The starting design was a 92-residue helical minibinder with no reliably predicted placement on its target, a DUF4429 domain-containing protein. All structures and binding outcomes described here were computed, not measured.

Target sequence: MFGKKKDKKYIVAGYLVNGIPEKENADLFITLQSDHIEIASNLDFKNKYCISINKITEIKNYSETEIEKIISQSAPGMIFGAATFGILGAMVGGRVKTKEKKTINNFLLIKYDDKEFVMKTTYLPSVNNFINEFFKIKPELNQPKTIEL

Starting design: MTKEEILEKLMDVFEEAVEEQVDDKKIRKKLADIAEEELEDFLDEFDEDEEITLEESLSLAKSLKPEIKGYFPSDRAIFKVLSQLVVVMQEL

Here is the predicted structure of the unmutated complex.
């Protein structure tokens, strides 16, 4: 049966930064479904949260290095919206200056309606797989913007 | 993949994740022995063509946690290790 899996699961593990009413740094998983992203924890909270895919306007991974660049350019609120303080807190006030020896810190941002969900992720390959599969479901979001000067 | 190949892959993931959290070589070996036995028992419940669900993966992590908890500095360190096992099991 290991070789007969038909429905591959796309899941990301990590820690809550902002976007649901649960404790800061709660352990959580997000799972990609056909019409929504489910947010759940087996360890820290029992509620389940759903983000309907039709409400999602952006999904993107930000490395800590990219976030530091955005902060230095003085426009983090334009990119991260209401999650800006939570991300800055995780980067400046709560960030250990030691780089994790074998781990690159990454943050997954999901924008839906006028809201943001942000998590710090623990395994970058799963994040890339999740986002690639999401863009198969909603390919219109996988298009670079044309900015007229 | 065979059960042996799956076990080897999961043990590689576990050992790499533990190495990031635990410096003591003797403790890492004990953790590896605990995890290998638990993973072998877990995989014996499945046929090779049987799907391992997210719920089953989380149940394994929940049963493994109390056996390894005392060797880690925090619950956060344990989650970092166990969440990688869960994610890799789902992507097999």
């Amino acid at each position: 049966m290991f070789g007969k899996k038909k429905d591959k699961k796309y899941i990301v593990a990590g820690y809550l930064v902002n976007g649901i009413p649960e404790k800061e740094n709660a352990d959580l998983f997000i799972t990609l479904q056909s019409d929504h992203i489910e947010i759940a924890s087996n360890l820290d909270f029992k509620n389940k949260y759903c983000i309907s895919i039709n409400k999602i306007t952006e999904i993107k991974n930000y490395s800590e290095t990219e976030i530091e660049k955005i902060i230095s350019q003085s426009a983090p609120g334009m990119i991260f919206g209401a999650a800006t303080f939570g991300i800055l807190g995780a980067m400046v006030g709560g960030r250990v200056k030691t780089k994790e020896k074998k781990t690159i810190n990454n943050f997954l941002l999901i924008k839906y309606d006028d809201k943001e969900f942000v998590m710090k992720t623990t395994y970058l390959p799963s994040v890339n797989n999740f986002i690639n599969e999401f863009f198969k479901i909603k390919p219109e979001l996988n298009q670079p913007k044309t900015i007229e000067l | 993949m065979t059960k042996e190949e799956i076990l080897e892959k999961l043990m590689d993931v576990f050992e790499e994740a533990v190495e990031e959290q635990v410096d003591d070589k003797k403790i890492r070996k004990k953790l590896a022995d605990i995890a290998e036995e638990e993973l072998e028992d877990f995989l014996d419940e499945f046929d090779e063509d049987e799907e391992i669900t997210l719920e089953e993966s989380l149940s394994l992590a929940k049963s493994l946690k109390p056996e390894i908890k005392g060797y880690f500095p925090s619950d956060r360190a344990i989650f970092k290790v166990l969440s990688q096992l869960v994610v890799v099991m789902q992507e097999l």

## Mutant 1: E51D+Q84R

With E51D+Q84R included, the binder was predicted to outbind the starting design by far. It now had a defined pose, with R84 in helix 4 lying against target Y123. In a binder loop, D51 hydrogen-bonded to the backbone of target D7, although this brought two negative charges close. Arginine's long, flat-ended side chain suits an aromatic ring, but this mutant could not separate the two substitutions' effects. Both were kept, and it became the current lead.

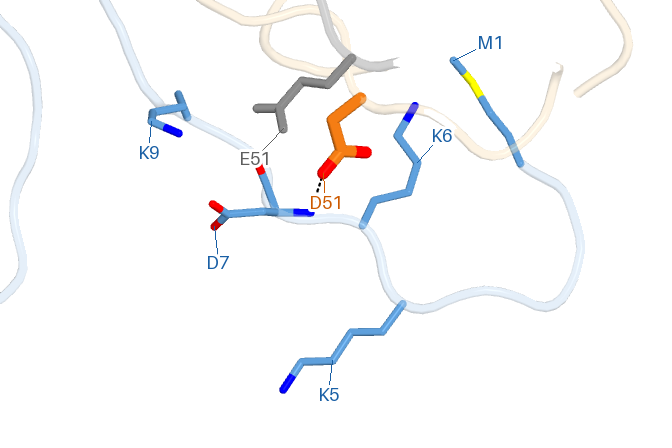
E51D near target K6, D7 and K9, with the old side chain gray, the new one orange and target residues blue. Each close-up shows one of several predicted models, with close polar atoms joined by dashes; the text goes by what most predictions agree on, which may be fewer bonds.

## Mutant 2: E91D

The E91D variant was predicted to bind far worse than the current lead. In helix 4, E91 had both hydrogen-bonded to and rested against target N129; the shorter aspartate kept only the hydrogen bond. Binder Q90 also lost its backbone-to-backbone hydrogen bond with target K9. With the charge unchanged, glutamate's reach was probably what mattered.

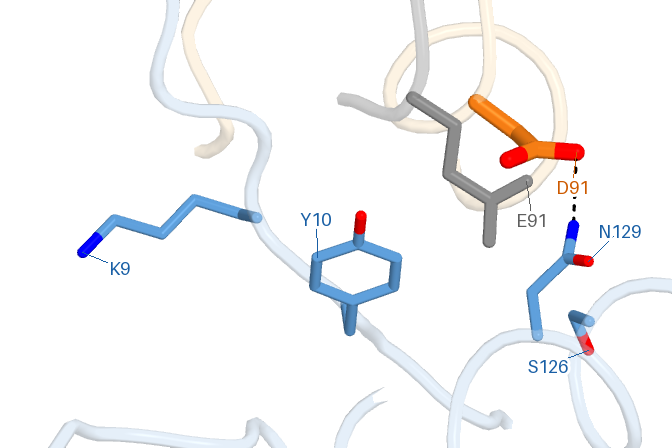
E91D with target K9, S126 and N129.

## Mutant 3: F79Y+S83N

Against the current lead, F79Y+S83N lost heavily on predicted binding. In helix 4, F79 had nestled among target G14, Y15, D27 and F29, whereas tyrosine met only target L43. N83 kept serine's contact with target F29, reached A13 and hydrogen-bonded to D27, but binder R76 lost its salt bridge to that same aspartate. Either substitution could have been responsible.

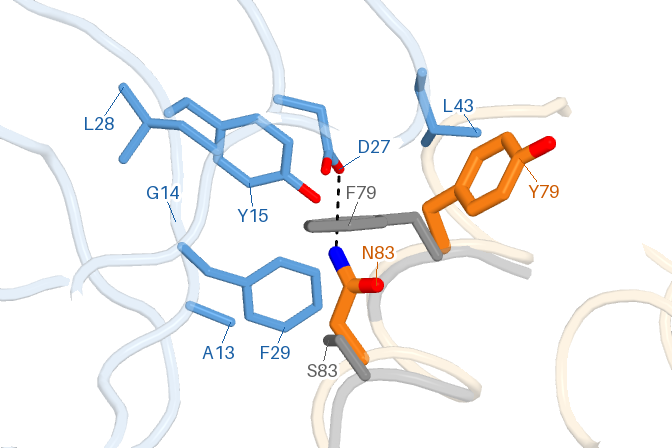
F79Y+S83N among target A13, Y15, D27, F29 and L43.

## Mutant 4: V88L

The modelled outcome of V88L was a less stable complex. In helix 4, V88 had touched target Y123, but leucine found no lasting contact, and binder E91 lost its hydrogen bond to target N129. The site seemed to prefer valine's compact shape over a larger hydrophobic group.

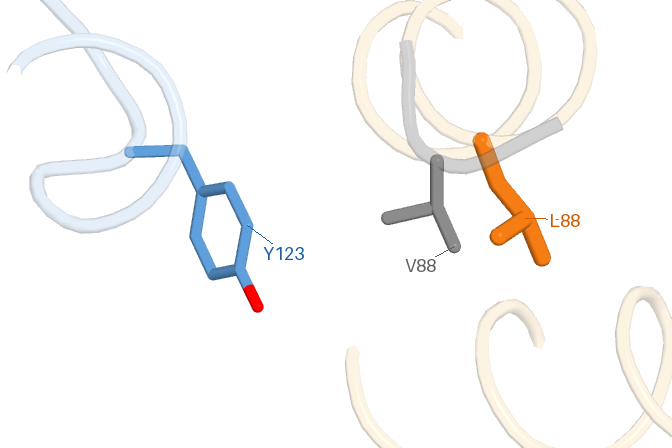
V88L beside target Y123.

## Mutant 5: L58N

As long as it carried L58N, the binder was expected to underperform the current lead. L58, in helix 3, had leaned on target F29, while asparagine made no consistent contact. A polar amide was probably a poor partner for that nonpolar ring.

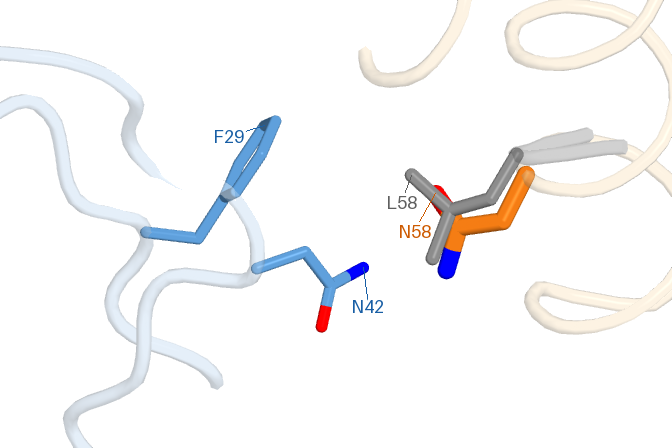
L58N with target F29 and N42.

## Mutant 6: F79Y

The F79Y variant, now without S83N, was computed to bind far worse. Phenylalanine's contacts with target G14, Y15, D27 and F29 gave way to a binder that could not be placed with confidence. Tyrosine adds only a hydroxyl, suggesting that the site lacked room or a hydrogen-bond partner for it. This substitution alone could have accounted for mutant 3's decline.

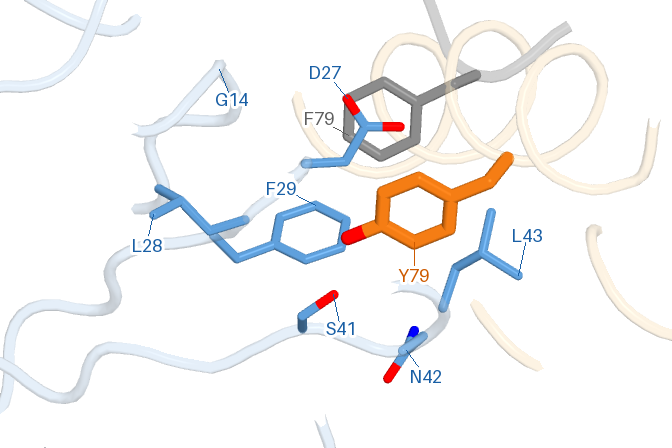
F79Y among target G14, D27, F29, N42 and L43.

## Mutant 7: K65N

Against the current lead, K65N was predicted to lose on binding. K65, in helix 3, had only grazed target L43, and asparagine held no contact. So faint an interaction did not readily explain the loss.

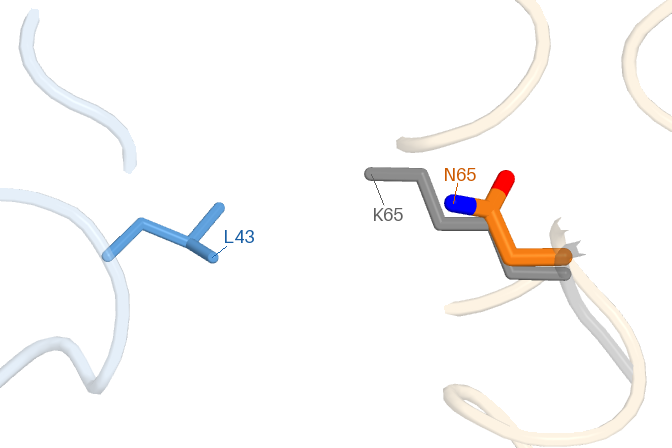
K65N near target L43.

## Mutant 8: F79L

F79L greatly destabilized the modelled complex. Where phenylalanine had fitted against target G14, Y15, D27 and F29, leucine left the binder's placement uncertain. Together with F79Y, this suggested that neither hydrophobicity nor aromaticity sufficed: the site favored phenylalanine's particular flat, nonpolar shape.

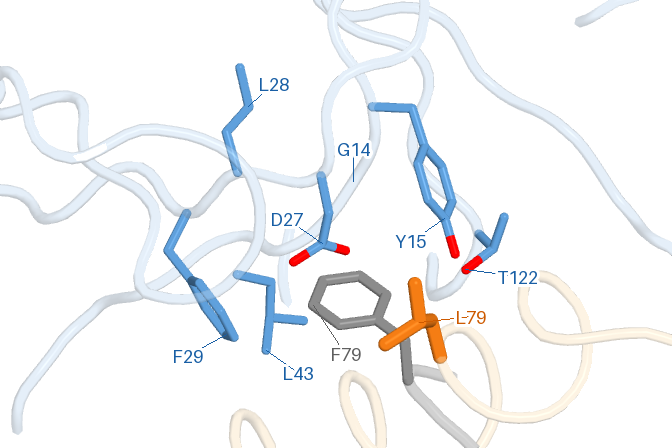
F79L among target G14, Y15, D27 and F29.

## Mutant 9: V87N

With V87N included, the binder was expected to fall far short of the current lead. V87, in helix 4, had sat against target I11; with asparagine, no dependable pose emerged. Burying an amide against a hydrocarbon side chain costs hydrogen bonds to water without replacing them, a plausible cause here.

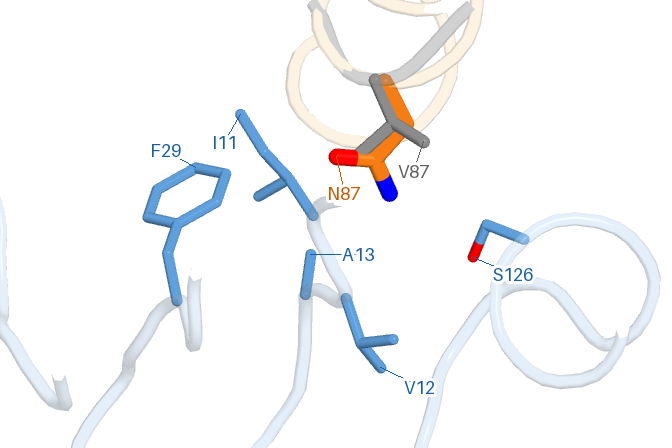
V87N laid onto the earlier design's pose, with target I11, A13 and F29.

## Mutant 10: V13I

The V13I variant was predicted to bind better, and became the current lead. In helix 1, valine had made no persistent target contact, while the larger isoleucine just reached target Y123. Binder F79 also gained a contact with target A13. The direct touch was so light that a subtle adjustment of packing may have contributed too.

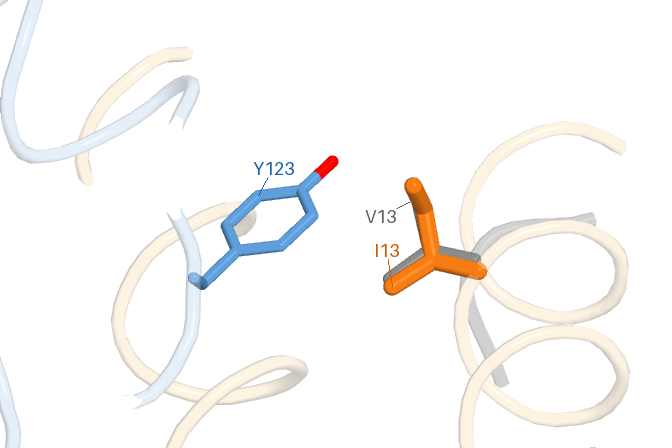
V13I near target Y123.

## Mutant 11: R84E

Against the current lead, R84E lost by a wide margin in predicted binding. Arginine had lain against target Y123, but glutamate only brushed target T122. The pose shifted, and binder K80 parted from target Y15. A carboxylate was apparently a poor cover for the Y123 ring.

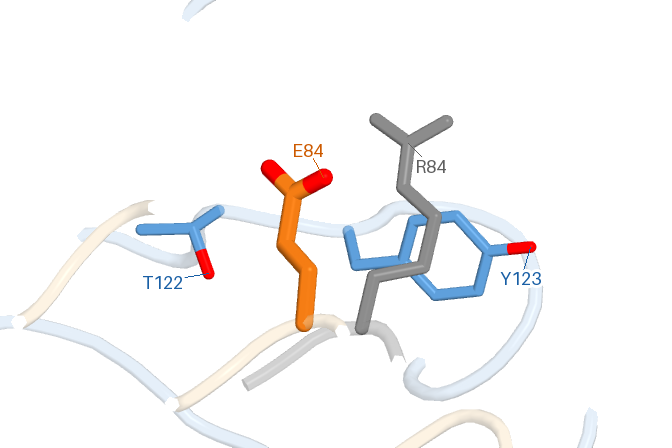
R84E beside target T122 and Y123.

## Mutant 12: D47E

D47E left the computed stability of the complex about unchanged and was not kept. Neither acid held on to the target from this loop position, consistent with a tolerant site. Elsewhere, binder L58 gained a contact with target N42 while binder F79 lost one with target A13.

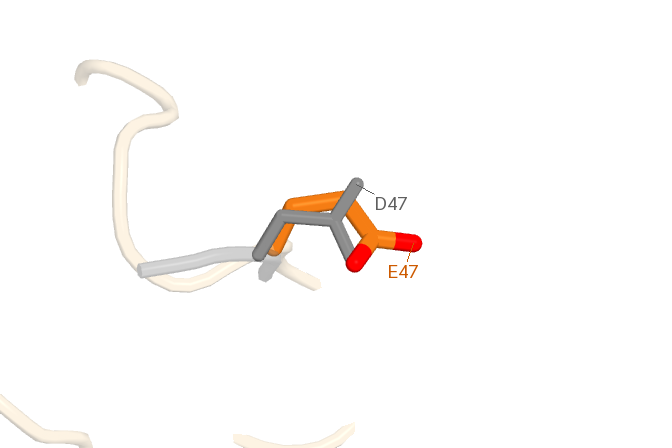
D47E, with no target residue close enough to draw.

## Mutant 13: R84L

Carrying R84L, the binder was expected to track the current lead closely. Leucine rested on target Y123 as arginine had. Nearby contacts rearranged, with binder V87 moving from target I11 to Y123 and binder L82 meeting target L43. Set beside R84E, the tie suggested that position 84 needed packing surface more than positive charge. Arginine was retained.

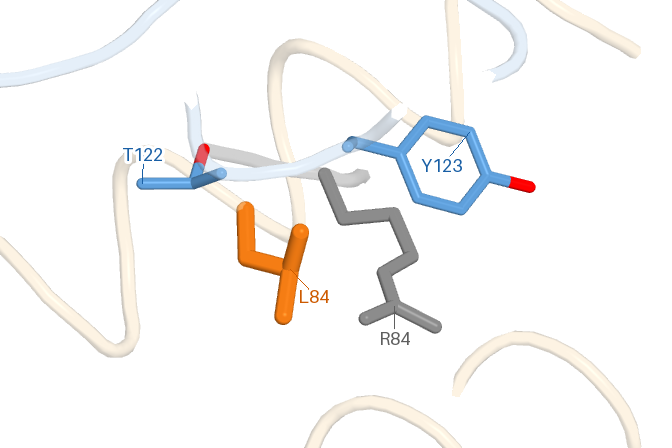
R84L beside target T122 and Y123.

## Mutant 14: K80H

The K80H variant was modelled as binding better, and became the current lead. In helix 4, lysine had contacted target Y15, whereas histidine settled against target T122. Binder F79 and L82 also gained contacts with target N42 and L43, respectively. The compact ring may have let the helix sit more snugly against that target loop.

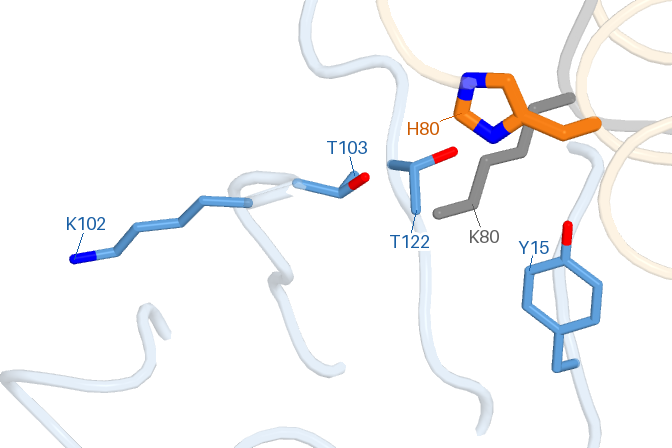
K80H with target Y15, T103 and T122.

## Mutant 15: D51E

Against the current lead, D51E roughly tied on predicted binding, so aspartate stayed. Both acids lay against target K6, and glutamate also approached the like charge of target D7. Because restoring the original residue mattered so little, Q84R probably drove mutant 1's gain, although the binder had changed since then.

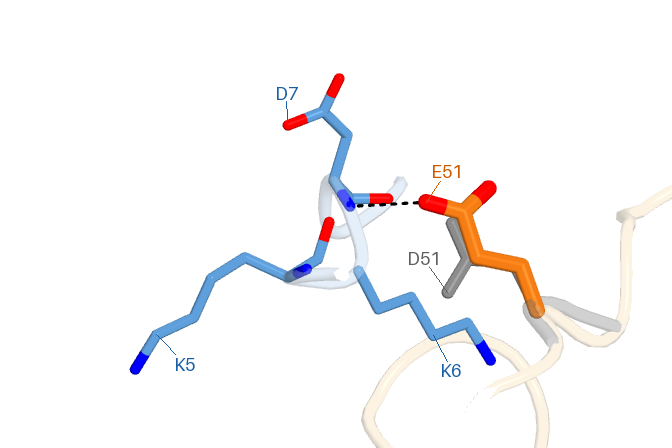
D51E near target K5, K6 and D7.

## Mutant 16: S83I

The predicted outcome of S83I was a destabilized complex. Isoleucine kept serine's contact with target F29 and added A13. Despite further gains elsewhere, helix 3 lost hydrophobic contacts: binder L54 with target I11 and F45, and binder L58 with target L43. Extra bulk may have disturbed the neighboring helix's fit.

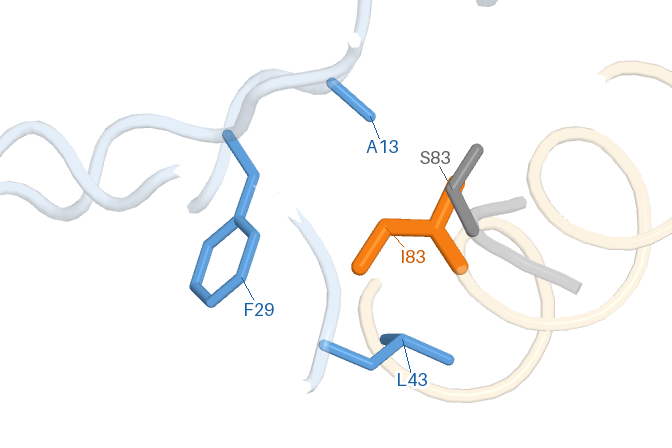
S83I with target A13, F29 and L43.

## The final design and what the target wants

The best design overall was mutant 14, carrying V13I+E51D+K80H+Q84R. It was predicted to bind far better than the starting design, with a confidently modelled interface.

Final design: MTKEEILEKLMDIFEEAVEEQVDDKKIRKKLADIAEEELEDFLDEFDEDEDITLEESLSLAKSLKPEIKGYFPSDRAIFHVLSRLVVVMQEL

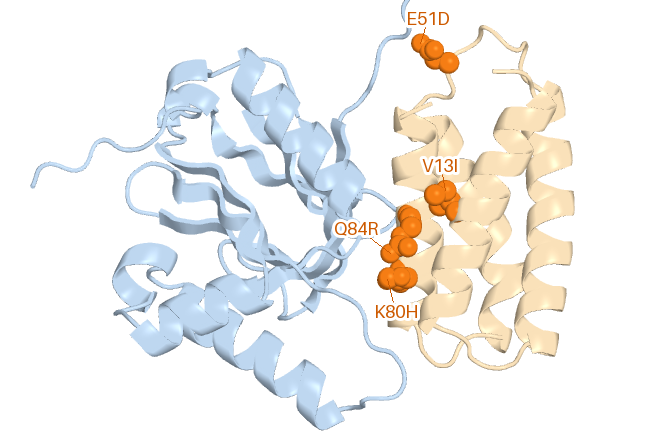
The whole final complex, with the target pale blue, the binder pale orange and the side chains of V13I+E51D+K80H+Q84R as orange spheres.

The predictions favored a binder whose helices 3 and 4 covered the target's hydrophobic I11, F29, L43 and F45. On the binder, that meant phenylalanine at 79, leucine at 58, valine at 87 and a small serine at 83. Around target T122 and Y123, they favored binder histidine at 80, arginine or leucine at 84, valine at 88 and isoleucine at 13.

Polar contacts complemented this packing. Binder E91 appeared to need its full length against target N129, while binder R76 and K62, neither of them varied, formed salt bridges with target D27 and D44, respectively. Lysine was preferred to asparagine at binder position 65 for unclear reasons, and loop positions 47 and 51 accepted either acid.

The predictions argued against replacing binder F79 even with a similar residue, placing polar amides at 58 or 87, putting an acid at 84, shortening E91, or adding bulk at 83 or 88.